The target is a WYL domain-containing protein: MGLDVVLYRLLHSGSGPRRSSSYATVQVVADPHDVLVGLLQRVRGGGRTPLLDRLDPGGELVVAVEQVPGLLAELRWLGELTVSPAEAEQVRRLVALARRCLRDHDAALRFEGD

The starting antibody Fv, with heavy (H:) and light (L:) chains each numbered sequentially, is: VH: QVQLQESGPGLVKPSETLSLTCTVSGFSVSKRRLHWVRQAPGKGLEWLGVIEPEDRKFYNTPFTSRLTISVDTSKNQFSLKLSSVTAADTAVYYCARTISTYFNHWGQGTLVTVSS VL: EIVLTQSPDFQSVTPKEKVTITCRASQSISKYLHWYQQKPDQSPKLLIKHANILASGIPSRFSGSGSGTDFTLTINSLEAEDAATYYCQQLMRFPATFGQGTKLEIK

All structures and changes in binding described here are computed, and none has been checked by experiment.

Round 1 pairs L:H50G with L:F94Y. L:His50, in CDR-L2, rests against target Val28, and L:Phe94, in CDR-L3, lies on target Ser22 and Tyr23. With these mutations, the antibody is predicted to rank far below its parent, the starting design, which is retained. The variant cannot be placed reliably on the target, so there are no new contacts to inspect. Glycine removes the side chain covering Val28, and tyrosine adds a hydroxyl that may not fit, but either change could be responsible.

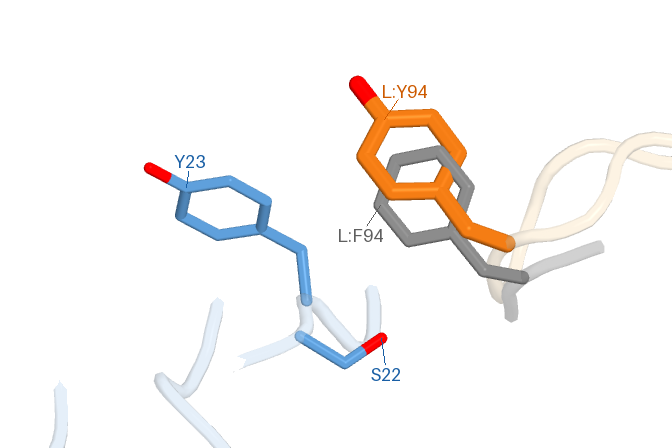
L:F94Y beside target Ser22 and Tyr23, with the old side chain in gray, the new one in orange and target residues in blue. These views use one predicted model apiece and draw its polar contacts as dashes; only those that persist from model to model count as bonds in the text.

Round 2 combines H:S100G and L:Y32F. H:Ser100, in CDR-H3, touches target Asp4 and hydrogen-bonds through its backbone to target Glu112. L:Tyr32, in CDR-L1, covers target Thr25, Gln27 and Val28 and hydrogen-bonds to the Val28 backbone. As a result of the pair, predicted affinity holds, and the parent stays. H:Gly100 keeps the backbone bond, while L:Phe32 gives up its hydrogen bond but lies along the whole stretch from Thr25 to Val28. Neither hydroxyl seems essential, although opposing effects could be cancelling.

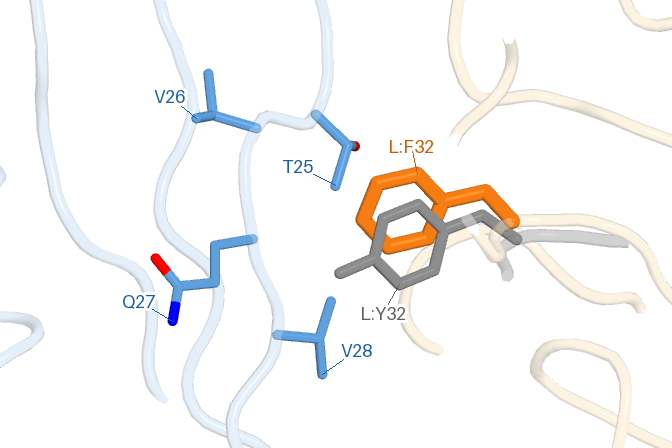
L:Y32F alongside target Thr25, Val26, Gln27 and Val28.

Round 3 makes H:R56E in CDR-H2, where the arginine only grazes target Leu10 and Ser21. The predicted consequence for complex formation is a large loss, and the mutation is dropped. No dependable binding geometry emerges. Such light contacts hardly explain the result, though reversing the charge may disturb the loop or its electrostatic fit to the target.

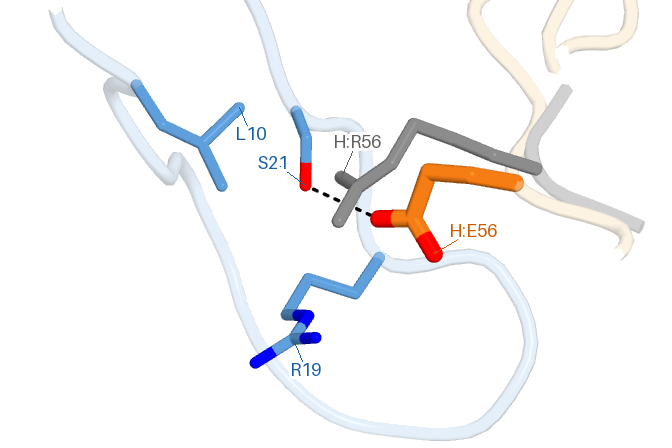
H:R56E near target Leu10, Arg19 and Ser21.

Round 4 tries H:S100H, enlarging the serine that sits by target Asp4 and Glu112. In this variant, modelled recognition of the target is poorer, so the serine stays. The histidine keeps the backbone bond, hydrogen-bonds to both acidic residues and reaches target Val6, but neighbouring H:Thr101 comes away from target Thr25. Fitting the ring probably costs more in loop position or desolvation than the added contacts repay.

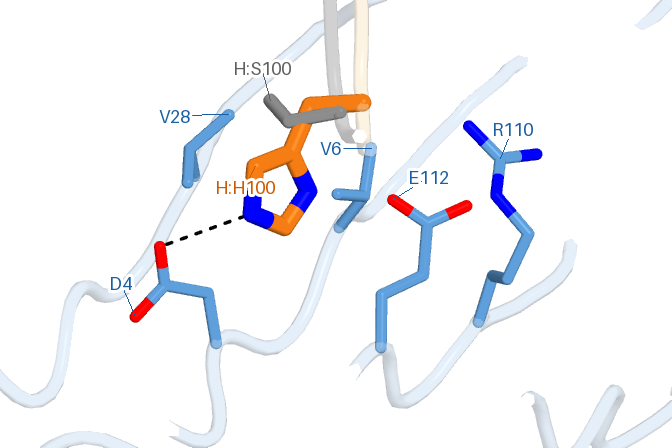
H:S100H among target Asp4, Val6, Val28, Arg110 and Glu112.

Round 5 changes adjacent CDR-H1 residues with H:K31E and H:R32F. H:Lys31 just brushes target Glu60, while H:Arg32 lies against target Gly59 and hydrogen-bonds to the backbones of target Gly58 and Gly113. Once both mutations are introduced, the antibody is expected to become a much weaker binder, and neither is kept. Its position on the target is uncertain. The pair removes two positive charges and adds a negative one beside an acidic loop, and phenylalanine cannot supply arginine's hydrogen bonds, so both may contribute.

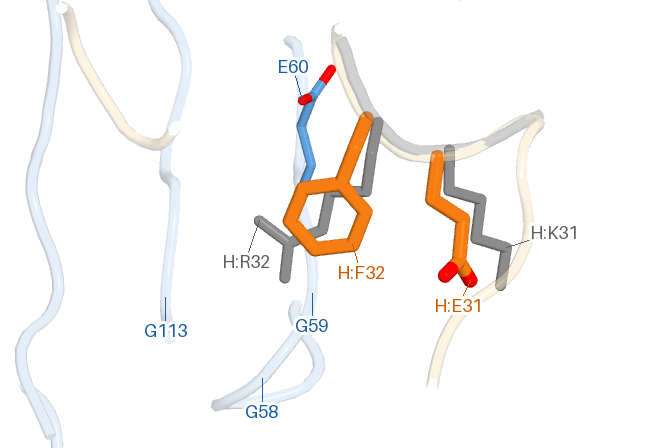
H:K31E and H:R32F superimposed on the parent's pose, with target Gly58, Gly59, Glu60 and Gly113.

Round 6 couples H:R32Q, at the arginine bridging target Gly58 and Gly113, with L:M92Y in CDR-L3. L:Met92 leans on target Thr25, and their backbones share a hydrogen bond. With this pair, computed binding comes out far weaker than for the parent, which carries on unchanged. The model settles on no convincing complex. Glutamine may lack the reach and charge to replace arginine, or tyrosine may be too bulky beside Thr25, and this round cannot separate the two.

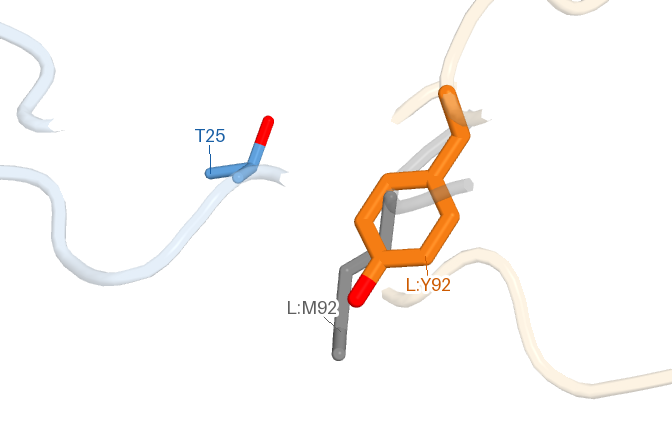
L:M92Y next to target Thr25.

Round 7 returns to the arginine at the edge of target Leu10 and Ser21 with H:R56I. With isoleucine there, the antibody is predicted to rank far below the parent, and the arginine is retained. Again there is no trustworthy pose. Since a neutral replacement fails as the acidic one does, repulsion by glutamate is unlikely to be the whole story. The arginine's own charge, or some role in shaping CDR-H2, probably matters.

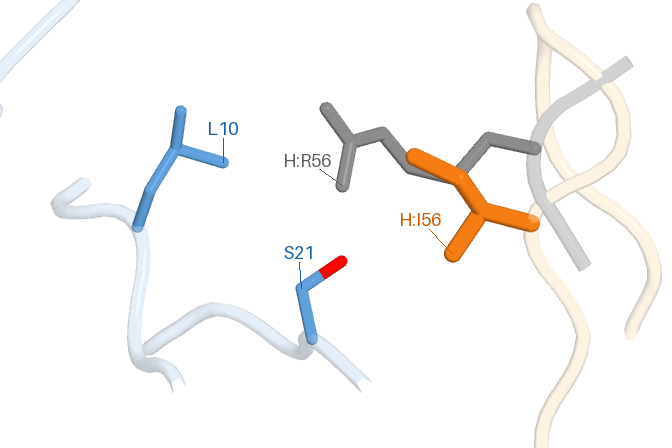
H:R56I with target Leu10 and Ser21.

Round 8 makes H:R32L alone, replacing the side chain that bonds to the backbones of target Gly58 and Gly113. As a result, predicted affinity decreases, and the parent stands. Leucine makes only glancing contact with Gly58. H:Phe27 now meets target Asp56, Gly58 and Gly59, but H:Arg97 loses its salt bridge to target Asp114. Nonpolar packing seems a poor substitute for hydrogen bonds to this exposed backbone.

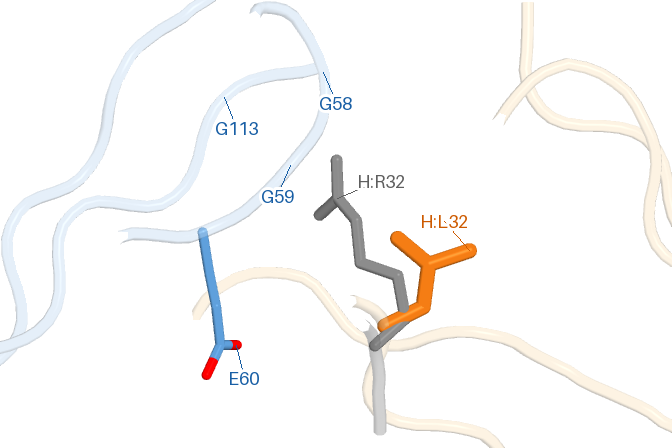
H:R32L beside target Gly58, Gly59, Glu60 and Gly113.

Round 9 introduces H:N104K in CDR-H3, where the asparagine hydrogen-bonds to target Asp114. The computed effect on complex formation is a loss, so the mutation is left behind. Lysine forms a salt bridge with Asp114 and H:Arg32 gains contact with target Glu60, but the bridge from H:Arg97 to Asp114 disappears. The lysine probably competes for a carboxylate that asparagine and arginine are able to share.

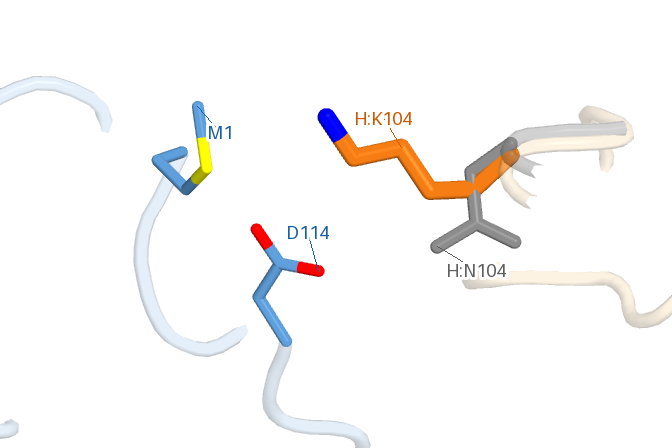
H:N104K with target Met1 and Asp114.

Round 10 tests H:P53A, at a CDR-H2 proline in marginal contact with target Glu60. In this variant, predicted recognition of the target is much poorer, and the proline remains. The complex cannot be modelled with confidence, and the original contact explains little. Proline restricts its backbone, so it may hold the loop in a shape that presents H:Glu52 and H:Phe58 to target Tyr23.

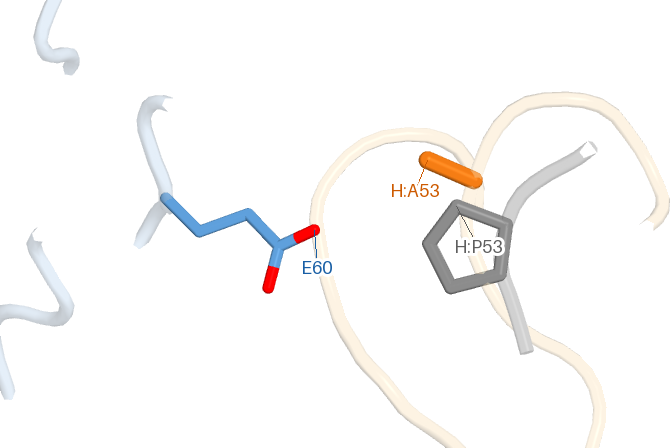
H:P53A near target Glu60.

Round 11 brings together H:R33G and H:S100W. H:Arg33, in CDR-H1, forms a salt bridge with target Glu112 and lies against target Arg110 despite their like charges, while H:Ser100 contacts target Asp4 and the same glutamate. Once these are introduced, the antibody becomes a far weaker binder in the prediction, and both are discarded. No reliable arrangement is found. Losing the salt bridge could suffice, as could crowding by tryptophan at a position where histidine is already unfavorable.

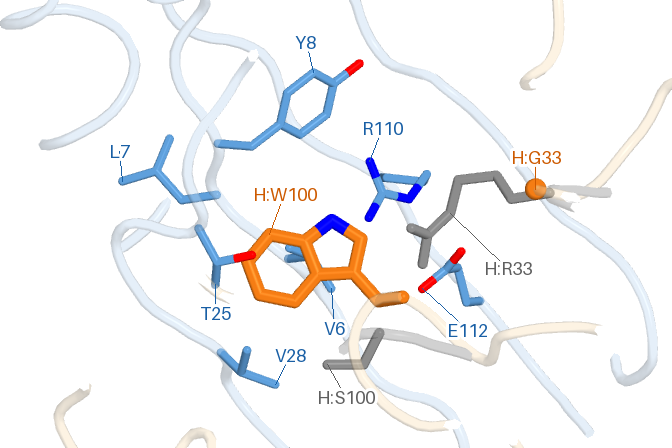
H:R33G and H:S100W superimposed on the parent's pose, with target Val6, Leu7, Tyr8, Thr25, Val28, Arg110 and Glu112.

Round 12 reverses a charge in CDR-H2 with H:E54K, at a glutamate that has no persistent contact with the target. With lysine there, predicted binding comes out stronger than for the parent, and this variant becomes the new parent. The lysine finds no steady partner either, so direct contacts do not explain the gain. Longer-range electrostatics is plausible, since the target surface facing the heavy chain carries Asp56, Glu60, Glu112 and Asp114.

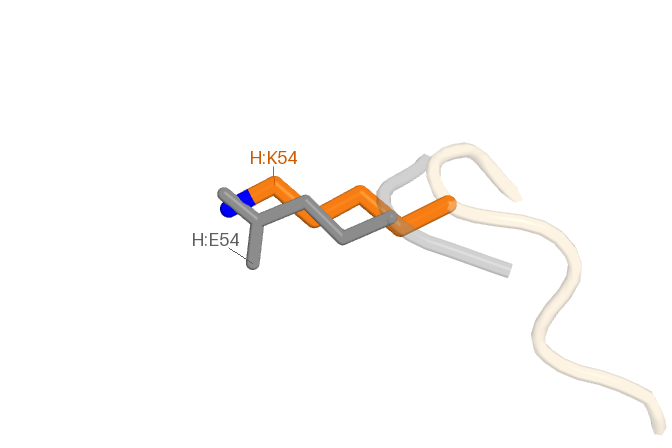
H:E54K, with no target residue close enough to be drawn.

Round 13 adds H:E52L to this parent. H:Glu52, also in CDR-H2, sits against target Tyr23 and hydrogen-bonds to it. With leucine, the antibody is expected to rank far below the parent, so the glutamate is kept. Leucine makes no lasting target contact and the pose shifts, with H:Phe58 leaving target Ser22 and Tyr23 and H:Ile99 leaving target Asp4. The hydrogen bond probably helps set the register of the interface, which would make this acidic residue worth having even opposite a largely acidic site.

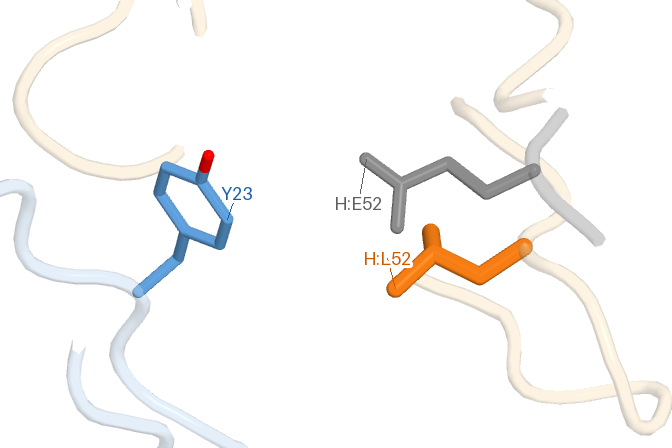
H:E52L next to target Tyr23.

Round 14 pairs L:Y32R with L:I53L. In the current parent, L:Tyr32 lies on target Gln27 and Val28 and bonds to the Val28 backbone, whereas L:Ile53, in CDR-L2, has no consistent target contact. As a result of these mutations, computed affinity falls sharply, and neither goes forward. The binding mode is left unresolved. A charged arginine against nonpolar Val28 is the likelier cause, but the conservative change in CDR-L2 is not tested separately.

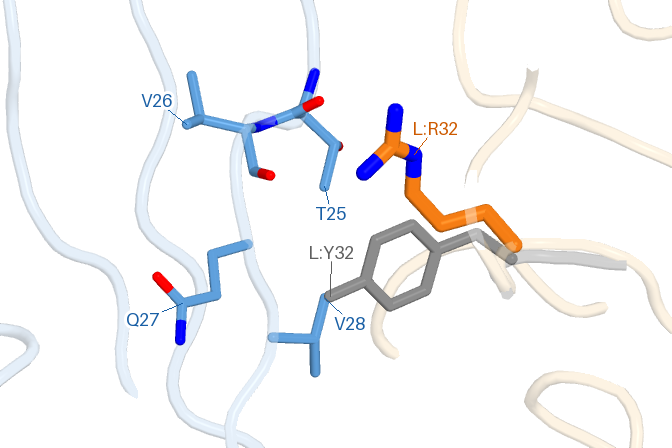
L:Y32R superimposed on the parent's pose, with target Thr25, Val26, Gln27 and Val28.

Round 15 combines L:Y32L and L:M92Q, replacing the tyrosine on target Gln27 and Val28 and the methionine on target Thr25. The predicted consequence for complex formation is a large gain, and both mutations are kept. L:Leu32 nestles against Thr25 and Val28, while L:Gln92 preserves the backbone pairing with Thr25 and adds a side-chain hydrogen bond to that residue's backbone. Elsewhere, H:Lys31 gains contact with target Gly58 and H:Tyr102 bonds to target Asp4. In exchange, H:Ile99 leaves Asp4, and H:Ser100 loses a hydrogen bond to Asp4 and its contact with Val28. Leucine probably supplies the nonpolar surface this patch needs while glutamine satisfies an exposed backbone group, though the credit belongs to the pair.

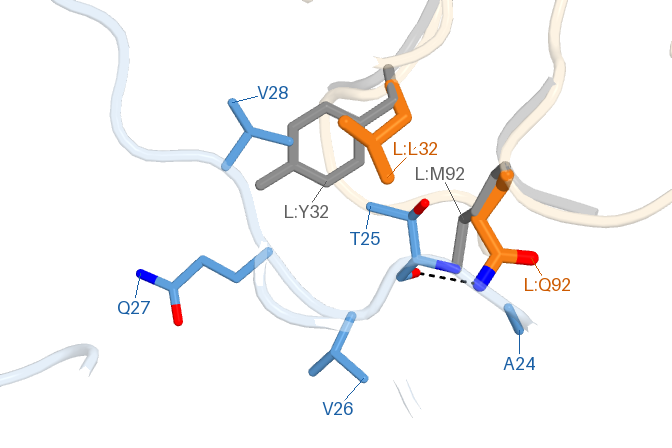
L:Y32L and L:M92Q along target Ala24, Thr25, Val26, Gln27 and Val28.

The best design overall carries H:E54K, L:Y32L and L:M92Q, has a confidently modelled interface, and is predicted to bind far better than the start: VH: QVQLQESGPGLVKPSETLSLTCTVSGFSVSKRRLHWVRQAPGKGLEWLGVIEPKDRKFYNTPFTSRLTISVDTSKNQFSLKLSSVTAADTAVYYCARTISTYFNHWGQGTLVTVSS VL: EIVLTQSPDFQSVTPKEKVTITCRASQSISKLLHWYQQKPDQSPKLLIKHANILASGIPSRFSGSGSGTDFTLTINSLEAEDAATYYCQQLQRFPATFGQGTKLEIK

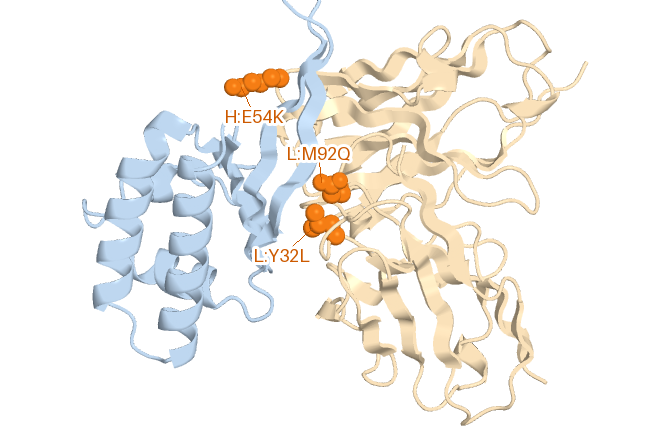
The whole final complex, with the target in pale blue, the antibody in pale orange and the side chains that differ from the start as orange spheres.

Against this target, the predictions favor a heavy chain that meets acidic residues and exposed backbone with well-placed basic groups. That means H:Arg32 on the backbones of target Gly58 and Gly113, and H:Arg97 sharing target Asp114 with neutral H:Asn104. In the final model, H:Lys31 also pairs with target Asp56 and H:Arg33 with target Glu60 and Glu112, though neither is tested alone. Target Tyr23 is best served by hydrogen-bonding H:Glu52, with aromatic H:Phe58 and L:Phe94 alongside. H:Pro53, H:Lys54 and H:Arg56 are favored despite little or no direct contact, and H:100 does best with a small side chain.

Along target Thr25 to Val28, the predictions favor an uncharged, hydrophobic residue at L:32 together with a hydrogen-bonding one at L:92, with leucine and glutamine the best pair tried and L:His50 left on Val28. They argue against swapping the polar anchors for hydrophobic residues, adding bulk at H:100, stripping positive charge from CDR-H1 or CDR-H2, and placing a new cation where it competes with an existing salt bridge.